The target was a glutathione S-transferase domain protein from Cyanophyceae.

Target sequence: MSVQADTTAPQLILHITQRSQWEQARREGIYRGDTLDTEGFIHCSTPAQIVKVANKFFFQHQELIVLWIDSRRVLVEIKYEESEPEEQYPHIYGSLNIDAVIKVIEFARGANGKFEFPPQLVGFT

Starting minibinder sequence: MDEYERELRELFRRLSAVLRRIAKRAGQWEALERLREELLEEYRRLLAERPDPKAANREFFRVKLEAVKNFPDITEEEERELRELEEEAARL

All structures and outcomes here were computed, and none was confirmed by experiment.

## Variant 1: K64->S

Following K64->S in helix 3, the binder was predicted to bind far less tightly than the starting design, which remained the current lead. The lysine had hydrogen-bonded to the backbone of target T38. Serine was probably too short to reach it, though the variant could not be placed reliably on the target.

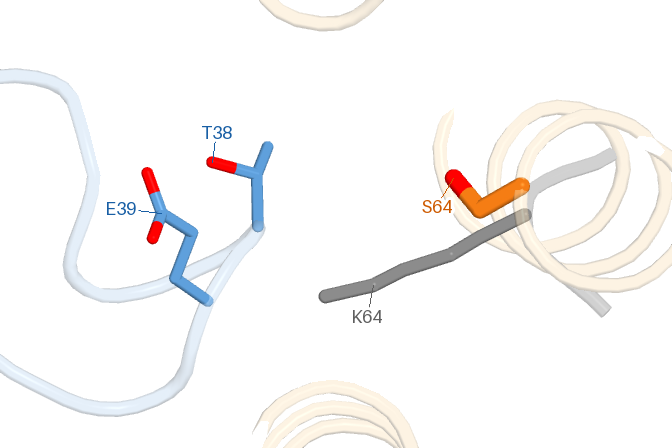
K64->S beside target T38 and E39, with the old side chain in gray, the new one in orange and target residues in blue. Throughout, dashed lines are the polar contacts of just the one model drawn; a bond that most other predictions lack is treated as absent in the text.

## Variant 2: E33->W

According to the modelling, E33->W in helix 2 increased binding, and this variant became the current lead. The glutamate had formed a salt bridge with target K56. Tryptophan instead lay against target F57 and S83 and hydrogen-bonded to the S83 backbone, suggesting that this patch suited a large ring with a hydrogen-bond donor. Meanwhile, binder E30 took over the bridge to target K56.

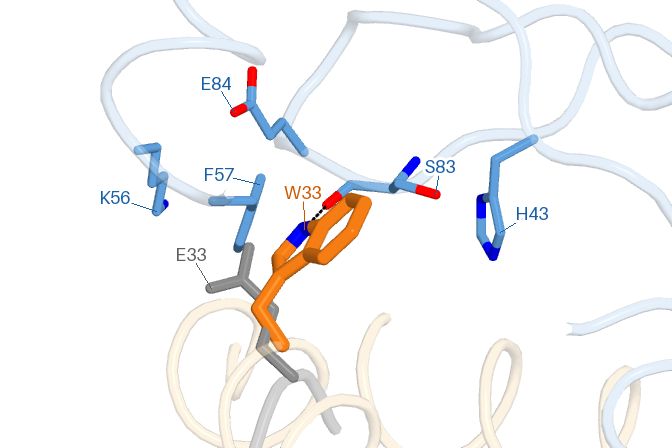
E33->W among target H43, K56, F57, S83 and E84.

## Variant 3: W29->E and K64->Y

For W29->E in helix 2 together with K64->Y, computed binding was far weaker than the current lead's. The tryptophan had rested along target E82, S83, E84 and P85, an acidic stretch likely to repel glutamate, and the lysine had held the target T38 backbone. No dependable binding arrangement emerged, and either change could have been responsible.

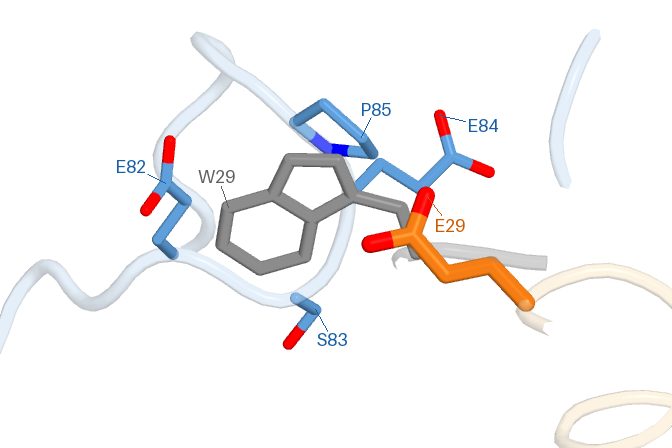
W29->E beside target E82, S83, E84 and P85.

## Variant 4: R13->G

Set against the current lead, R13->G in helix 1 was inferior in predicted binding. The arginine had leaned on target G40 and Y93 and hydrogen-bonded to both backbones, whereas glycine only grazed those loops. The salt bridge from binder R9 to target D37 also disappeared. Removing the side chain probably left the loops poorly covered, and glycine may have loosened the helix.

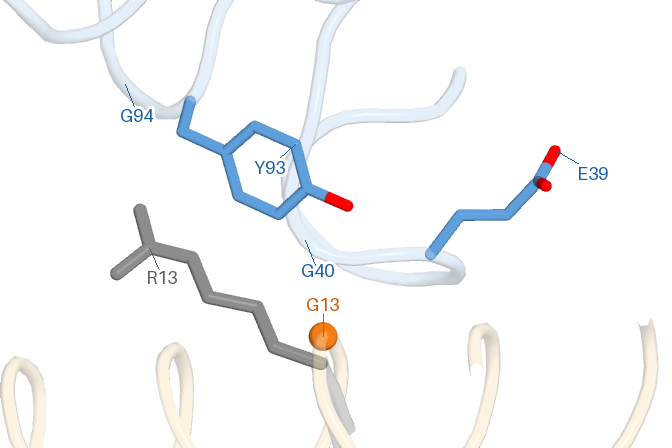
R13->G near target E39, G40, Y93 and G94.

## Variant 5: K24->H and W33->E

The prediction for K24->H in helix 1 with W33->E was a large loss of binding. Histidine, shorter than lysine and mostly uncharged, reduced a salt bridge and close contact with target E82 to a hydrogen bond. Binder E33 reclaimed target K56 from binder E30 and still touched target F57, but lacked the tryptophan's bond to the S83 backbone. Both changes plausibly contributed, and neither was kept.

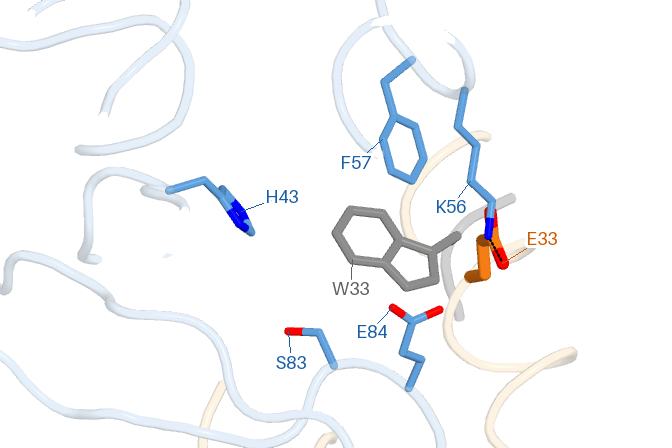
W33->E among target H43, K56, F57, S83 and E84.

## Variant 6: R9->Q and R13->Q

Together, R9->Q and R13->Q in helix 1 were predicted to enhance affinity, and both entered the current lead. Binder R9 had paired with target D37 but also sat near the like charge of target R32; Q9 merely brushed target L36. Binder Q13 stayed against target G40 and Y93, retaining the backbone hydrogen bond to G40. A neutral amide apparently sufficed there, although this pair alone could not show which change helped.

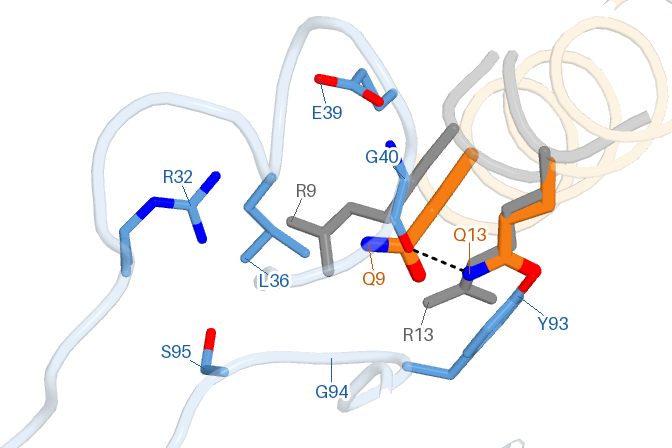
R9->Q and R13->Q with nearby target residues, including R32, L36, G40 and Y93.

## Variant 7: W29->R

After W29->R, the binder was expected to bind far less tightly than the current lead. The tryptophan had covered the target from E82 to P85, and without it the binder's position became uncertain. Arginine complemented the local charge, so the result suggested that this surface depended more on a broad, flat ring than on electrostatic attraction.

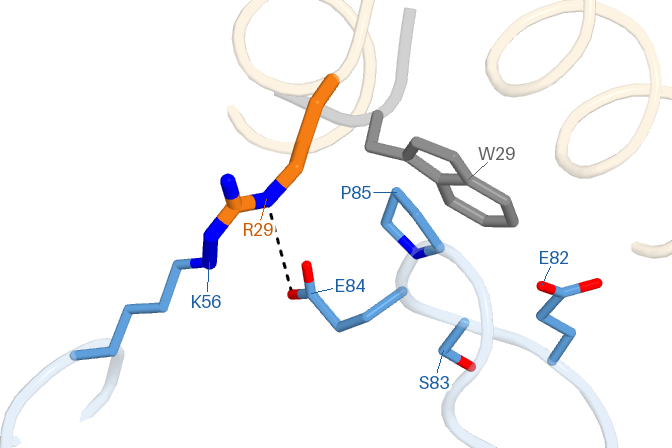
W29->R near target K56 and the stretch from E82 to P85.

## Variant 8: Q13->R and R45->I

As modelled, Q13->R with R45->I in helix 2 decreased binding. The restored arginine engaged target Y93 and its backbone but gave up the glutamine's hold on target G40. Binder position 45 made no lasting target contact with either side chain. That pointed toward position 13, without excluding an indirect effect of the isoleucine.

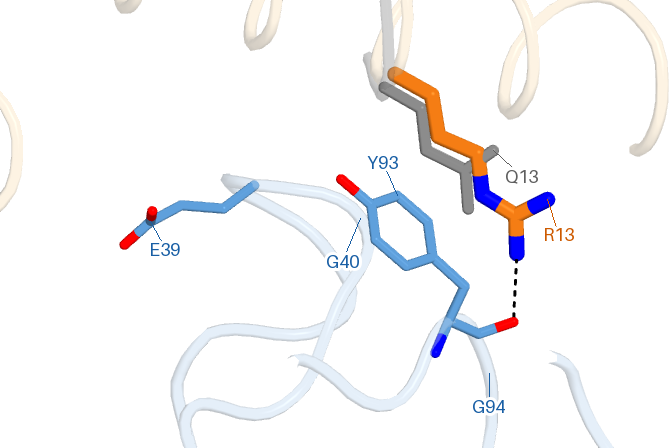
Q13->R near target E39, G40, Y93 and G94.

## Variant 9: K24->R and L40->V

Computed binding was weaker for K24->R combined with L40->V in helix 2. Arginine preserved the salt bridge to target E82, though not the lysine's close packing. Valine touched target T38, whereas leucine had reached D34. Its short, branched side chain may have suited both the gap and the helix less well, but the changes were not separated here.

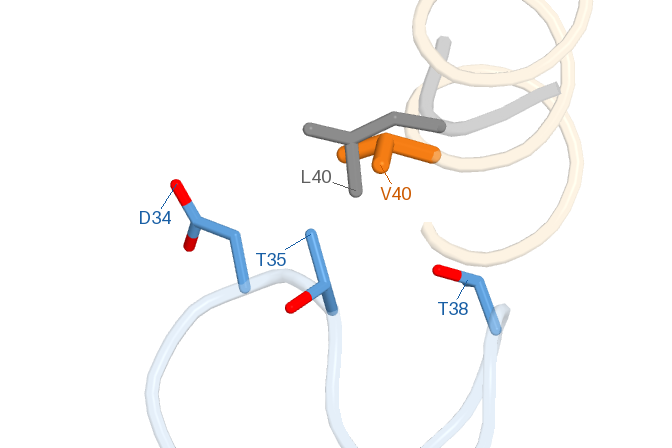
L40->V beside target D34, T35 and T38.

## Variant 10: L40->M and N57->Q

Compared with the current lead, L40->M with N57->Q in helix 3 showed superior predicted binding, and both were carried forward. Methionine extended the leucine's contact with target D34 across T35 and T38. Where asparagine had scarcely reached target D37, glutamine settled against it and hydrogen-bonded to its backbone. Binder Y43 also gained a hydrogen bond to D37. Extra reach probably helped at one or both positions.

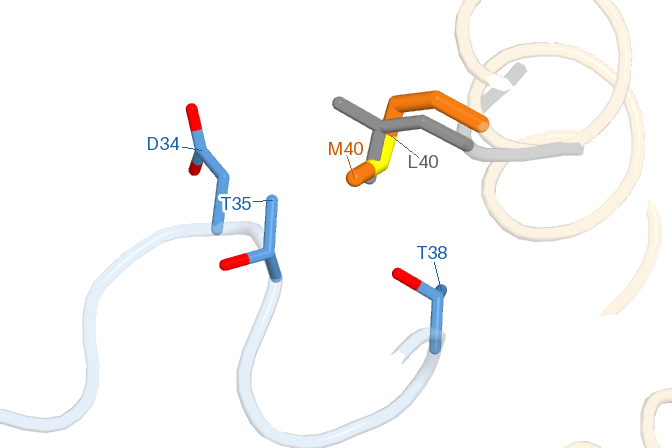
L40->M beside target D34, T35 and T38.

## Variant 11: R20->I and Q57->Y

For R20->I in helix 1 with Q57->Y, the prediction was a large loss of binding. Isoleucine contacted target F41 and E81 but could not reproduce the arginine's salt bridge to E81. Tyrosine stayed against target D37 without the glutamine's backbone hydrogen bond. Packing apparently did not compensate for the lost polar interactions, whose separate costs remained unknown.

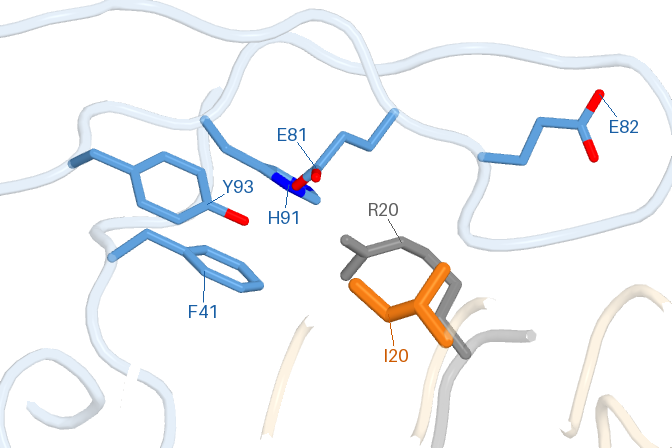
R20->I among target F41, E81, E82, H91 and Y93.

## Variant 12: K24->R

On its own, K24->R was predicted to be about neutral for affinity, and the current lead kept its lysine. Both side chains lay against target E82 and formed a salt bridge with it, so either long cation seemed adequate. This made L40->V the likelier cause of the loss in variant 9, although the background had since changed.

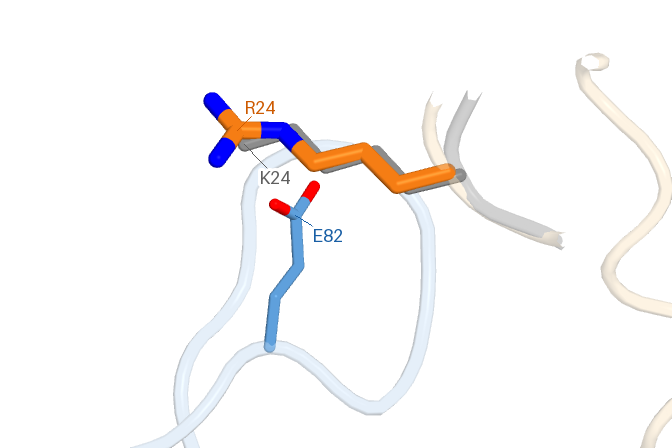
K24->R beside target E82.

## Variant 13: M40->V and Q57->Y

With M40->V and Q57->Y, the binder was expected to bind less tightly than the current lead. Valine retained target T38 but lost the methionine's contacts with D34 and T35, while tyrosine again made no hydrogen bond to the target D37 backbone. This fitted a preference for flexible, unbranched reach along that edge, without showing which position mattered more.

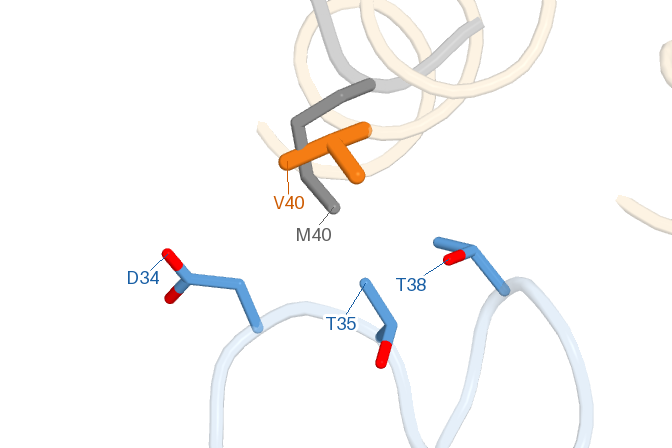
M40->V beside target D34, T35 and T38.

## Variant 14: Q9->R

In the modelling, Q9->R left binding essentially unaffected, and glutamine was retained. Arginine made firmer contact with target L36 but again approached the positive charge of target R32, effects that may have offset each other. The indifference of binder position 9 suggested that R13->Q had supplied most of the gain in variant 6.

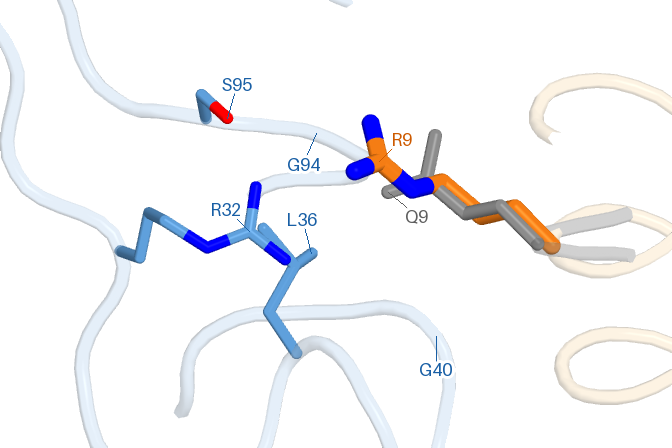
Q9->R near target R32, L36, G40, G94 and S95.

## Variant 15: F12->S

The calculation for F12->S in helix 1 gave weaker binding than the current lead. Phenylalanine had rested against target T38, whereas serine made no persistent contact, and binder M40 also lost touch with target T35. The ring probably helped enclose T38 in a way that a small polar side chain could not.

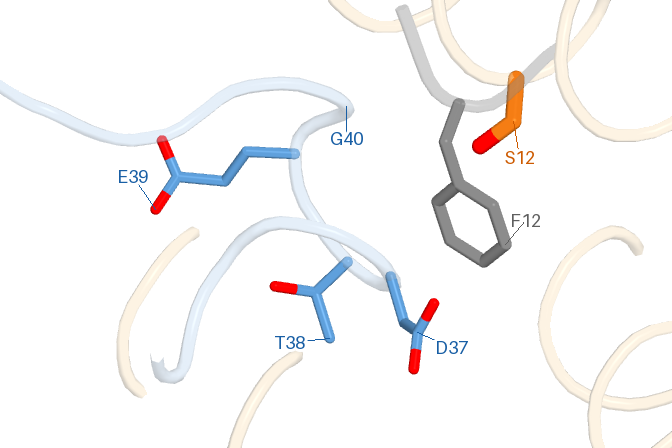
F12->S near target D37, T38, E39 and G40.

## Variant 16: R36->Q

Against the current lead, R36->Q in helix 2 was practically indistinguishable in predicted binding and was not adopted. The arginine's salt bridge and packing with target E39 gave way to a hydrogen bond. A neutral polar partner therefore seemed sufficient for that glutamate.

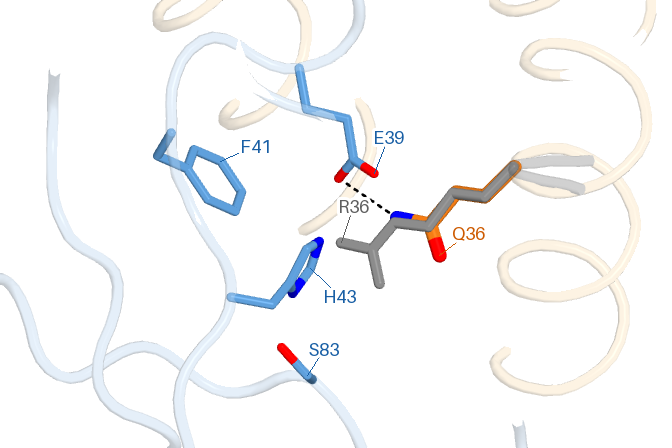
R36->Q near target E39, F41, H43 and S83.

## The final design

The best design was variant 10, which carried R9->Q, R13->Q, E33->W, L40->M and N57->Q. Its predicted binding was far better than the starting design's, and its interface was modelled with confidence.

Final sequence: MDEYERELQELFQRLSAVLRRIAKRAGQWEALWRLREELMEEYRRLLAERPDPKAAQREFFRVKLEAVKNFPDITEEEERELRELEEEAARL

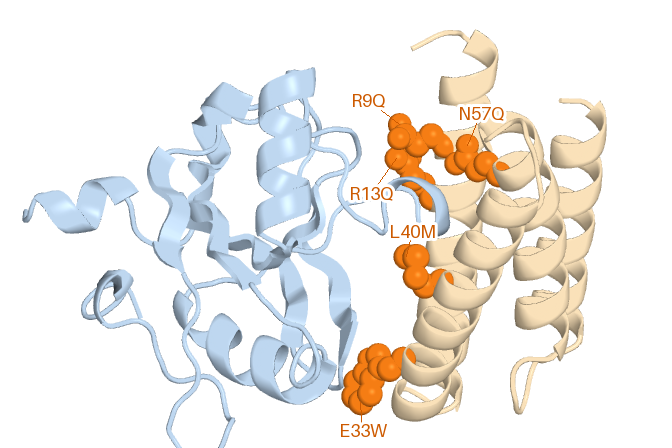
The final complex, with the target in pale blue, the binder in pale orange and the side chains that differ from the start as orange spheres.

## What this target wants from a binder

The predictions favored tryptophans at binder positions 29 and 33, the first along target E82 to P85 and the second against target F57 and the S83 backbone. Beside them, binder R20 and either lysine or arginine at 24 paired with target E81 and E82.

Along target D34 to G40, the favored binder surrounded T38 with F12, M40, Y43 and F60, and offered the target backbone hydrogen bonds from Q13, S16, Q57 and K64. Binder R44 paired with target D34. Binder S16, Y43, R44 and F60 were never varied, so their importance rested on contacts alone. Positions 9 and 36 accepted either arginine or glutamine.

The predictions argued against charged replacements for binder W29 and against very small side chains at 12, 13 or 64. Isoleucine at 20, histidine at 24, valine at 40 and tyrosine at 57 also looked unfavorable, though each was seen only alongside another change.